# Nanobody mutations at the interface with an Anaerocolumna molecular chaperone

Target, a molecular chaperone from unclassified Anaerocolumna (possibly a single domain): MEEKTLREQQMEALEELDNYLNRLLPAVKSIINELRGEKRADTDELFQAITNGINWTIEVLNRTMEIINESGDAIDKENINIAINKLSISIKEHDDLDKAMVLEKYILPFLSTLKSRIQIVTNIAI

Starting nanobody, numbered sequentially along the chain: QVQLQESGGGLVQPGGSLRLSCAASGTSLKNAQIGWYRQAPGKERELVASISPPGSTSYAESVEGRFTISRDNVKNTLYLQMNSLKPEDTAMYYCRDEFDRSWGQGTQVTVSS

Co-folded model of the target and the binder:
Amino acid sequence: MEEKTLREQQMEALEELDNYLNRLLPAVKSIINELRGEKRADTDELFQAITNGINWTIEVLNRTMEIINESGDAIDKENINIAINKLSISIKEHDDLDKAMVLEKYILPFLSTLKSRIQIVTNIAI
Amino acid sequence: QVQLQESGGGLVQPGGSLRLSCAASGTSLKNAQIGWYRQAPGKERELVASISPPGSTSYAESVEGRFTISRDNVKNTLYLQMNSLKPEDTAMYYCRDEFDRSWGQGTQVTVSS
């Protein structure tokens, strides 16, 4: 069995995350509309799935930050912490409009930037 | 399009075992947050078990210790091993990506003496 280097492990994790973001990003876009409009019976289940996905995304990012930021500061840890704190507050307040705003203005741009950066670092094309 | 097809249900006596399969196409299961759900007649559907992209699993309390979710990334297939089956496990079982909100046909599990 071939042993993988740390960098190889990190690159595999980023490739997995890139593929996962192909599913997470559309889900985030969809739920923003639902939280501002007419919720479906399963909107809250989808929201929970999205928060779980965001947490996993951050876990991978934390293990791979050095690679993500090799060519400059593309992802700022402080901005991530601000976004997560705002999301947590909106959840505690049960405020659907605030949830949608936080997802749209903070979470979605972060995920989009991260996906673009991952593709650059891993040389992944569409 | 992502498509998920359930199979492996059937009639079984209490205490028996079944293994459900969920074949996926249009996506790689290693990159999905995916789970098994069930719905008994007249009840709301409930999450039974889920597996995340890195492989972390979660189970409903009513099935923990008896059911095991697993994934075969080569066959792109999700499994639910159900042991020590009880009549209350009788339900239609569905696999579903947690971001996919449509339900397939499911596979029926019936546990009766």
């Amino acid at each position: 069995m071939e042993e993988k280097t740390l960098r190889e492990q990190q690159m595999e994790a980023l490739e997995e995350l890139d593929n996962y973001l192909n599913r997470l990003l559309p889900a985030v876009k969809s739920i923003i509309n639902e939280l501002r409009g007419e919720k479906r019976a399963d909107t809250d289940e989808l929201f929970q799935a999205i928060t779980n996905g965001i947490n996993w995304t951050i876990e991978v990012l934390n293990r791979t930050m050095e690679i993500i930021n090799e060519s400059g500061d593309a992802i700022d840890k402080e901005n991530i912490n601000i976004a997560i704190n705002k999301l947590s507050i909106s959840i505690k307040e049960h405020d659907d409009l605030d949830k949608a705003m936080v997802l749209e203005k903070y979470i979605l741009p972060f995920l989009s930037t991260l996906k673009s950066r991952i593709q650059i670092v891993t040389n992944i094309a569409i | 399009q992502v498509q998920l097809q359930e199979s492996g249900g059937g009639l079984v006596q209490p205490g028996g075992s079944l293994r459900l399969s969920c074949a996926a196409s249009g996506t790689s299961l290693k990159n999905a947050q995916i789970g098994w759900y069930r719905q008994a007649p007249g009840k709301e559907r409930e999450l039974v078990a889920s597996i995340s992209p890195p492989g972390s699993t979660s189970y409903a309390e009513s099935v923990e210790g008896r059911f095991t979710i697993s994934r075969d990334n080569v066959k792109n297939t999700l499994y639910l091993q159900m042991n020590s089956l009880k009549p209350e496990d009788t339900a239609m079982y569905y696999c579903r990506d947690e971001f996919d909100r449509s339900w397939g046909q499911g596979t029926q599990v019936t546990v009766s003496s």

All structures and effects on binding described here are computational predictions, not measurements.

## CDR1 and CDR2 near target Tyr20 and Trp56

The first candidate carries Ser52Leu in CDR2, and predicted binding is greatly improved. The serine makes no stable contact, whereas leucine rests against target Tyr20 and Trp56, probably shielding their aromatic surfaces from water. Binder Gln33 also gains a hydrogen bond to the target Ala49 backbone and binder Phe99 reaches target Leu46, although binder Arg96 loses its salt bridge to target Glu45. This candidate becomes the current lead.

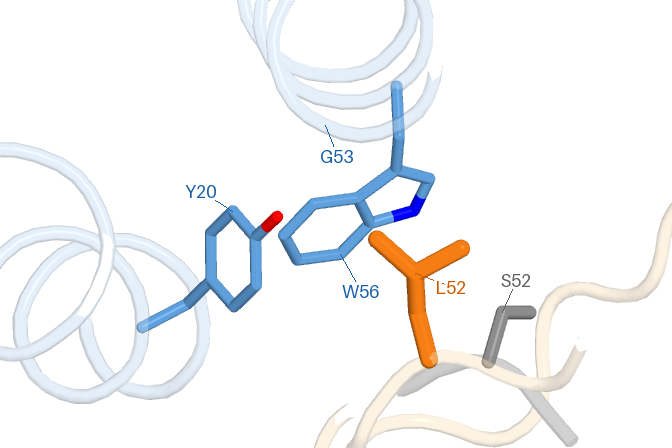
Ser52Leu beside target Tyr20, Gly53 and Trp56, with the old side chain in gray, the new one in orange and target residues in blue. Throughout, dashed lines are the polar contacts of just the one model drawn; the text counts only contacts that most of the models share.

Combining Gln33Thr in CDR1 with Pro54Gly and Gly55Asp in CDR2 is predicted to weaken binding. Binder Gln33 hydrogen-bonds to target Tyr20 and the Ala49 backbone, while the shorter threonine only grazes Tyr20. Glycine gives up the proline's packing against target Trp56, and position 55 makes no stable contact in either form. Either loss could contribute, and the current lead is kept.

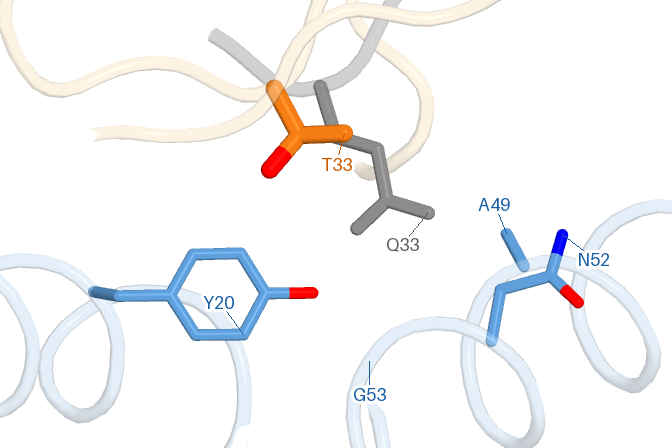
Gln33Thr with target Tyr20, Ala49, Asn52 and Gly53.

Asn31Tyr in CDR1, with Pro54Ala and Ser56Tyr in CDR2, is predicted to be beneficial. Binder Tyr31 lies against target Glu16 and Asn19, and its backbone hydrogen-bonds to target Arg23, which the asparagine only brushed. Binder Tyr56 extends the serine's marginal contact into packing with target Trp56 and Glu59, plus a hydrogen bond to Glu59. The two rings plausibly outweigh the reduced contact at Ala54 and the loss of the salt bridge from binder Asp97 to target Arg23. All three mutations enter the current lead.

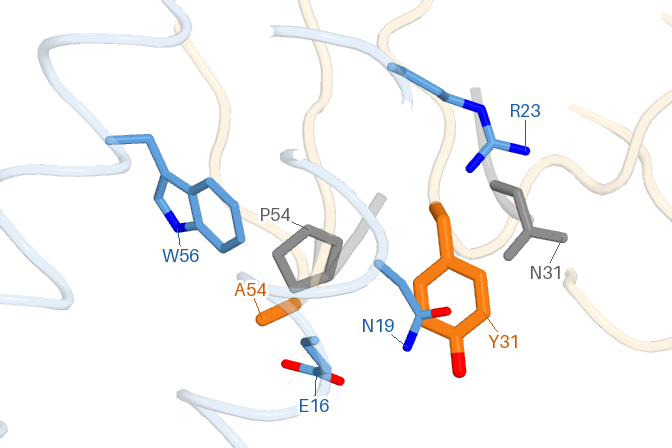
Asn31Tyr and Pro54Ala with target Glu16, Asn19, Arg23 and Trp56.

## CDR3 and the neighboring loops

Predicted binding is reduced by Tyr31Asp, Tyr56Phe and the CDR3 mutation Arg101Tyr. Binder Arg101 forms salt bridges with target Glu34 and Asp42, despite lying near the positive target Arg40. Tyrosine hydrogen-bonds to Glu34 but cannot pair charges. Binder Asp31 also loses most of the tyrosine's contacts, and Phe56 lacks the hydroxyl that bonds to target Glu59. These effects cannot be separated, and none of the mutations is retained.

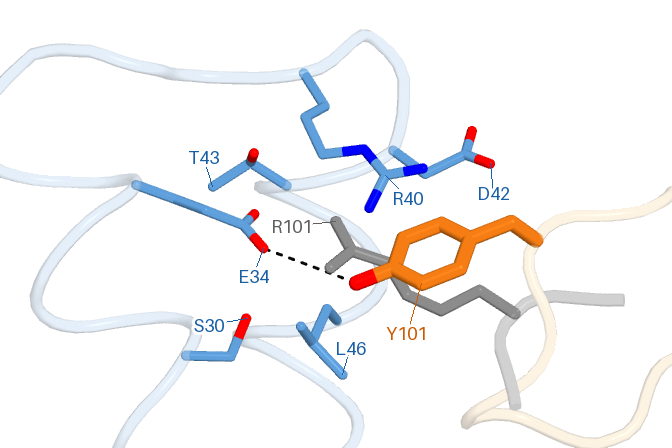
Arg101Tyr with target Ser30, Glu34, Arg40, Asp42, Thr43 and Leu46.

A candidate with Tyr31Asp, Ala54Ile and Phe99Ser is predicted to be strongly deleterious. Binder Phe99, in CDR3, occupies a largely hydrophobic pocket lined by target Tyr20, Arg23, Leu24, Ala27, Leu46, Ala49 and Ile50, where serine keeps only a faint contact with Arg23. Emptying this pocket is the likeliest cause, although binder Asp31 also sits near the like charge of target Glu16. Binder Ile54 adds packing with target Ala13, Glu16 and Trp56, but the current lead stands.

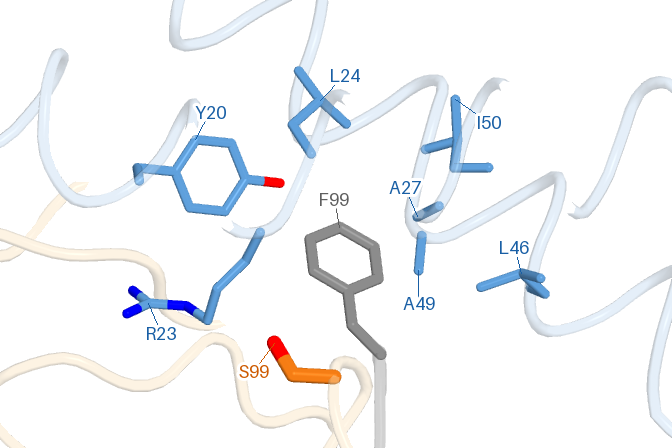
Phe99Ser among target Tyr20, Arg23, Leu24, Ala27, Leu46, Ala49 and Ile50.

Tyr31Asp, Pro53Leu and Ala54Asn together are predicted to weaken binding. Binder Leu53 meets target Tyr20 and Trp56 as the proline does, and Asn54 gains a hydrogen bond to target Glu16. The visible loss is at position 31, where aspartate merely skims target Arg23, though removing the proline may also loosen CDR2. The candidate is set aside.

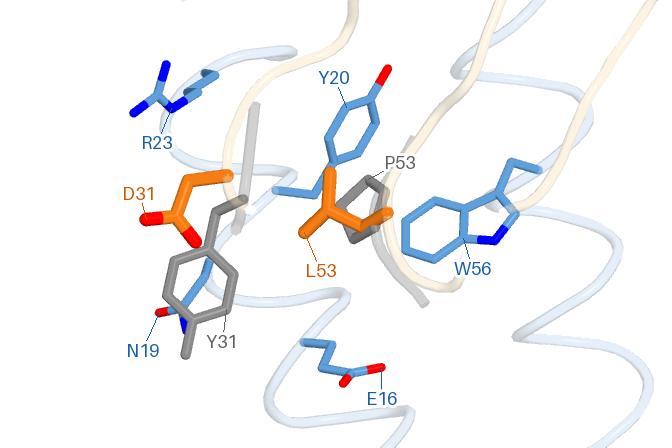
Pro53Leu and Tyr31Asp with target Glu16, Asn19, Tyr20, Arg23 and Trp56.

With Glu98Leu alone, predicted binding is essentially unchanged. Both side chains lie against target Ala49, and binder Arg96 regains its salt bridge to target Glu45. This CDR3 position therefore seems not to need a charge. The current lead keeps Glu98.

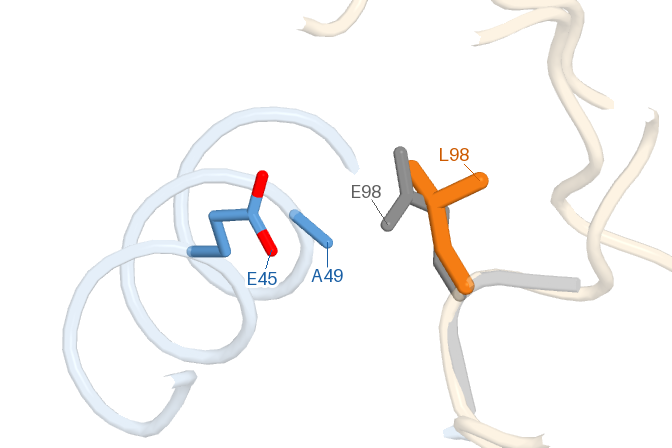
Glu98Leu beside target Glu45 and Ala49.

The combination of Tyr31Asn, Ala32Leu, Ala54Phe and Glu98Ala is predicted to be deleterious. Binder Phe54 spreads across target Glu12, Ala13, Glu16 and Trp56, while Leu32 remains marginal. However, binder Asn31 keeps only the contact with target Glu16, and Ala98 scarcely reaches the surface. Binder Pro53 also loses target Tyr20, and Phe99 loses target Ala49, so peripheral gains may come at the expense of central packing. The mutations are dropped.

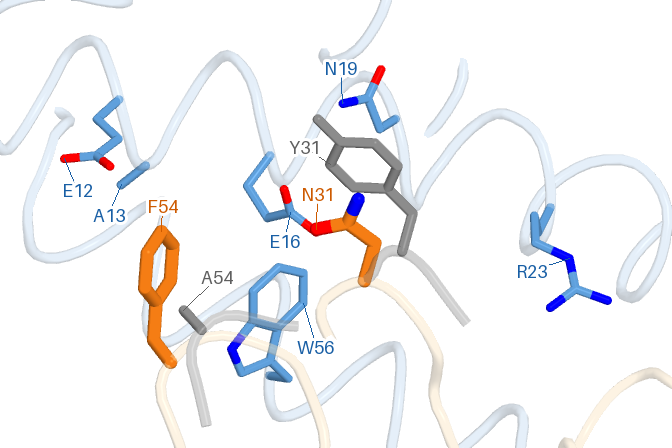
Tyr31Asn and Ala54Phe with target Glu12, Ala13, Glu16, Asn19, Arg23 and Trp56.

Predicted binding falls sharply with Ala54Tyr, Tyr56Thr, Arg96Lys and Glu98Thr. Binder Thr56 loses the tyrosine's contacts, Leu52 leaves target Tyr20 and Trp56, and Pro53 also leaves Trp56. This disruption of CDR2 probably outweighs the added packing from binder Tyr54 and Thr98 and the new salt bridges, including one from binder Lys96 to target Glu45. The current lead is unchanged.

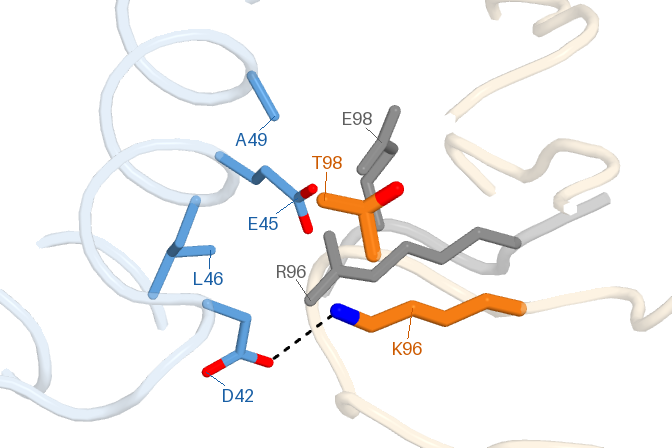
Glu98Thr and Arg96Lys with target Asp42, Glu45, Leu46 and Ala49.

Thr27Ile, Tyr31Asn and Ala32Val in CDR1, together with Phe99Tyr, are predicted to weaken binding greatly. Binder Ile27 and Val32 make closer contact with target Arg23, while Asn31 retains little of the tyrosine's packing. Binder Tyr99 hydrogen-bonds to target Tyr20 but loses target Ala49 and Ile50. Its hydroxyl may suit the nonpolar pocket poorly, although it is not tested alone. Nothing is carried forward.

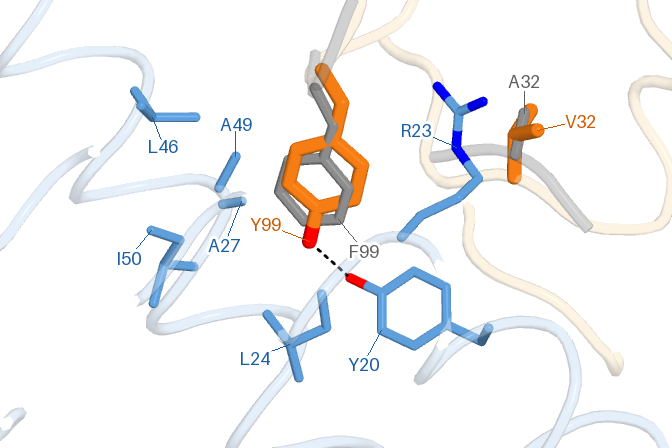
Phe99Tyr and Ala32Val with target Tyr20, Arg23, Leu24, Ala27, Leu46, Ala49 and Ile50.

## The CDR1 rim and the central pocket

With Lys30Arg, Tyr31Arg, Ala32Ser and Gly55Asp, predicted binding is improved. The mutated residues' own contacts do not explain this: binder Arg31 only grazes target Glu16 and Asn19, and the other three make no stable contact. A small shift in pose may be responsible, since binder Ser50 gains a hydrogen bond to target Asn52, Pro53 reaches target Glu16, and framework Trp103 meets target Glu45, although Phe99 loses target Ala49. This candidate becomes the current lead, so a ring at position 31 appears dispensable.

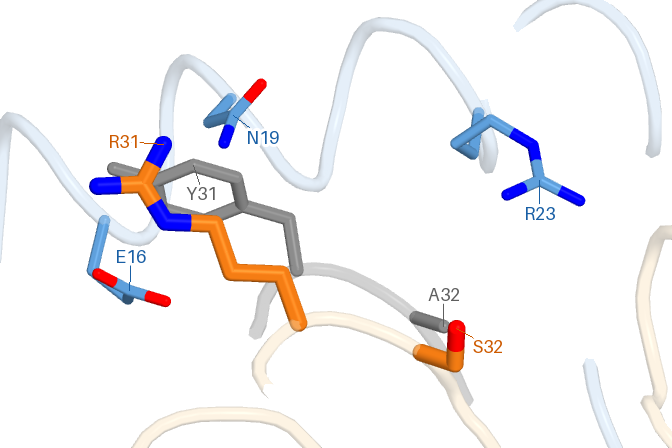
Tyr31Arg and Ala32Ser near target Glu16, Asn19 and Arg23.

Arg31Trp, Ser50Tyr, Leu52Met and Phe99Asp are together predicted to be highly deleterious. Binder Asp99 touches only target Arg23, abandoning the hydrophobic residues of the pocket, where a carboxylate would be costly to bury. Binder Tyr50 trades the hydrogen bond to target Asn52 for packing, while Met52 keeps target Tyr20 and Trp56. Added contacts from binder Trp31 to target Glu16, Asn19 and Arg23 do not compensate, and the current lead remains.

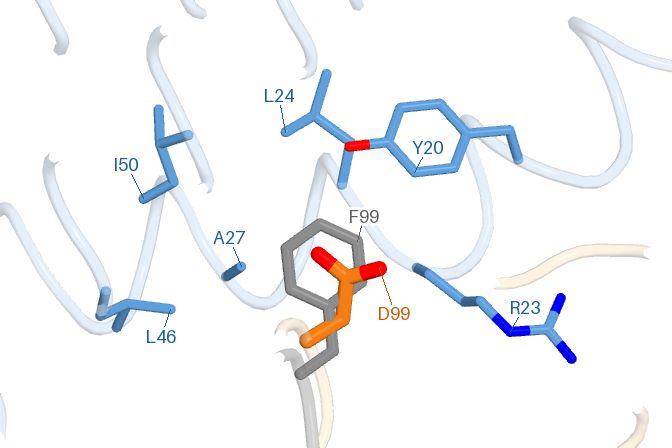
Phe99Asp among target Tyr20, Arg23, Leu24, Ala27, Leu46 and Ile50.

Predicted binding is also much reduced by Arg31Ser, Leu52Ser, Asp97Glu and Phe99Leu. Binder Leu99 still occupies much of the pocket, while Glu97 forms a salt bridge and the Ser31 backbone a hydrogen bond with target Arg23. However, binder Ser52 gives up the leucine's aromatic packing partners, and Gln33 loses both hydrogen bonds. Reversing the first mutation probably accounts for much of the decline. The candidate is not adopted.

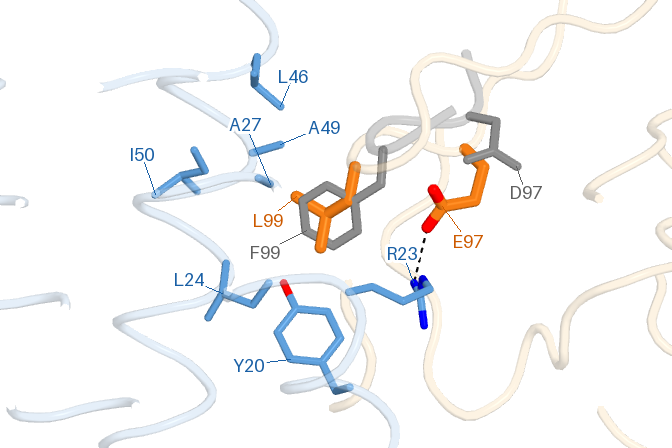
Phe99Leu and Asp97Glu with target Tyr20, Arg23, Leu24, Ala27, Leu46, Ala49 and Ile50.

The set Gln33Pro, Tyr56Pro, Asp97Ser and Phe99Trp is predicted to weaken binding severely. Binder Trp99 contacts more of the pocket than phenylalanine does, and Ser97 gives up only a marginal contact. However, binder Pro33 cannot supply the glutamine's hydrogen bonds, Pro56 loses target Glu59, and Leu52 separates from target Tyr20. The prolines may distort their loops, leaving the effect of tryptophan itself unresolved. The current lead is retained.

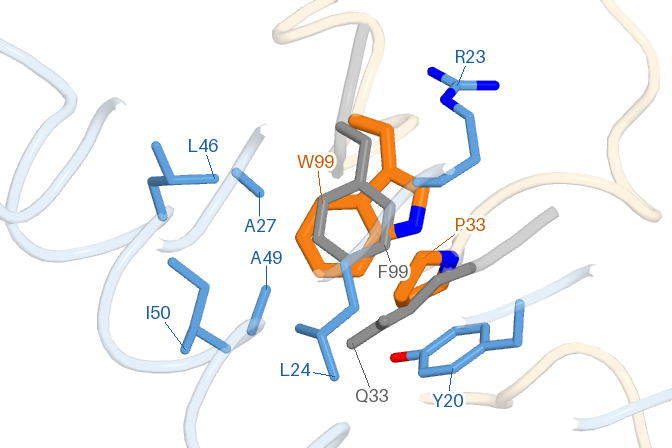
Phe99Trp and Gln33Pro with target Tyr20, Arg23, Leu24, Ala27, Leu46, Ala49 and Ile50.

Three adjacent CDR3 mutations, Asp97Trp, Glu98Leu and Phe99Gln, greatly reduce predicted binding. Binder Gln99 keeps only target Ala27, and Trp97 finds no stable partner. Binder Leu98 now reaches target Leu24 and Ala27 as well as Ala49, suggesting that the loop shifts toward the vacated pocket without adequately replacing the ring. These mutations are discarded.

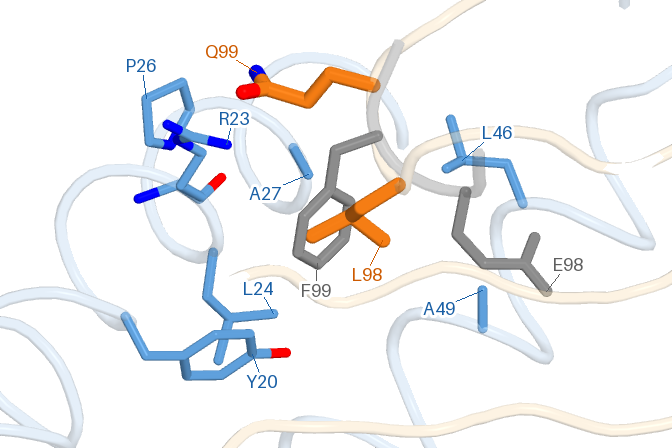
Phe99Gln and Glu98Leu with target Tyr20, Arg23, Leu24, Pro26, Ala27, Leu46 and Ala49.

## CDR1 and the CDR3 tip

Ser28Ile, in CDR1, is predicted to be neutral. Neither residue makes a lasting contact with the target, so the added hydrophobic surface seems to have nothing to engage. The current lead keeps serine.

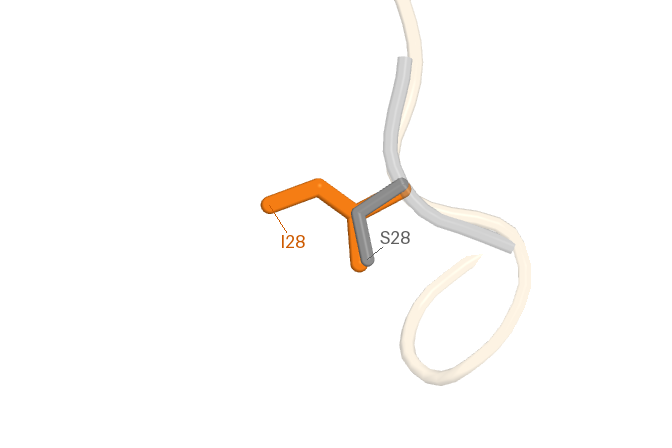
Ser28Ile, with no target residue close enough to be drawn.

The single mutation Gln33Ser is predicted to weaken binding. Serine loses the hydrogen bonds to target Tyr20 and the Ala49 backbone, along with the packing against Ala49. This isolates a contribution from binder Gln33 and, together with the threonine and proline variants, suggests that both its reach and its amide matter. Glutamine is kept.

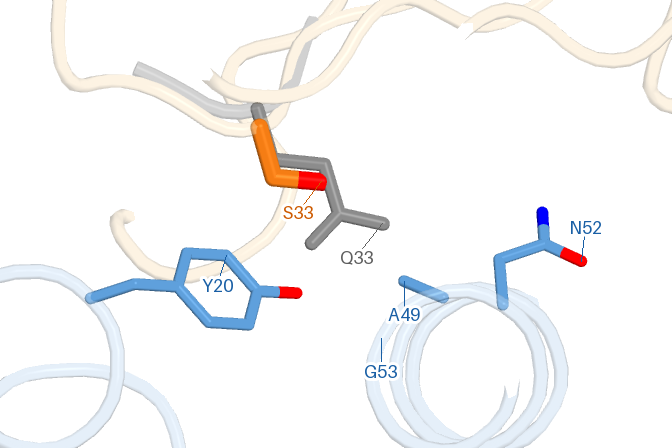
Gln33Ser with target Tyr20, Ala49, Asn52 and Gly53.

Arg31Thr, Tyr56Phe, Glu98Pro and Phe99Gly together cause a large drop in predicted binding. The complex cannot be modelled reliably, so no new contacts can be assigned. Glycine removes the ring that fills the target's pocket, and the adjacent proline may reshape CDR3, but both explanations are inferences. The current lead stays in place.

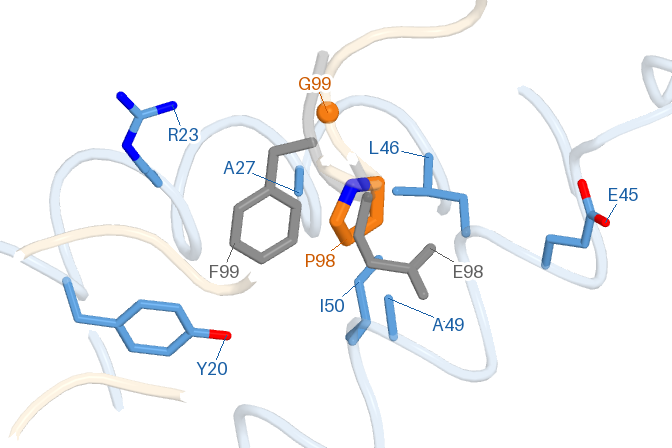
Phe99Gly and Glu98Pro with target Tyr20, Arg23, Ala27, Glu45, Leu46, Ala49 and Ile50.

## The complete interface

The best design overall carries Lys30Arg, Asn31Arg, Ala32Ser, Ser52Leu, Pro54Ala, Gly55Asp and Ser56Tyr. Its interface is modelled with confidence, and its predicted binding is greatly improved over the starting nanobody.

Final sequence: QVQLQESGGGLVQPGGSLRLSCAASGTSLRRSQIGWYRQAPGKERELVASILPADYTSYAESVEGRFTISRDNVKNTLYLQMNSLKPEDTAMYYCRDEFDRSWGQGTQVTVSS

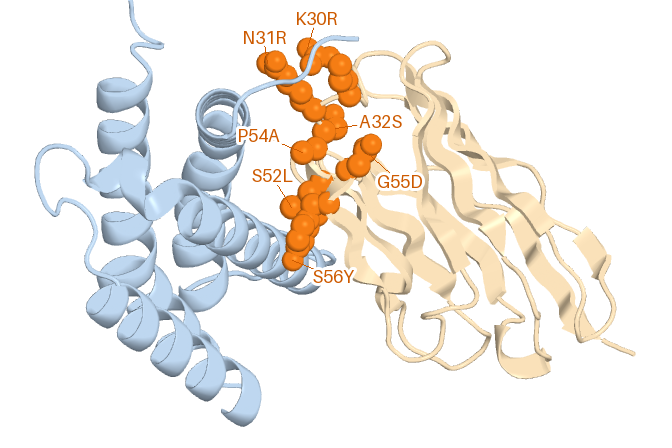
The final complex, with the target in pale blue, the binder in pale orange and side chains that differ from the start as orange spheres.

For this target, the predictions favor two hydrophobic anchors. In CDR2, binder Leu52 and Pro53 cover target Tyr20 and Trp56, with Tyr56 extending the patch to target Glu59. In CDR3, binder Phe99 fills the pocket formed by target Tyr20, Arg23, Leu24, Ala27 and Leu46. Every candidate that replaces Phe99 is predicted to bind far more weakly, although each also carries other mutations.

Between the anchors, the predictions favor glutamine at binder position 33, which can hydrogen-bond to both target Tyr20 and the Ala49 backbone. The final model also places the small polar binder Ser50 against target Asn52, and the positive Arg96 and Arg101 against target Asp42, with Arg101 also reaching Glu34. Support for these three is less direct. Binder positions 28 and 98 each tolerate a hydrophobic replacement without predicted gain.

The changes to avoid are small or polar residues at binder position 99, serine at 52, and shorter side chains at 33 or 56. Aspartate at 31, near target Glu16, also appears only in candidates with reduced predicted binding. Neither extra bulk at position 54 nor additional salt bridges make up for lost central packing in these predictions.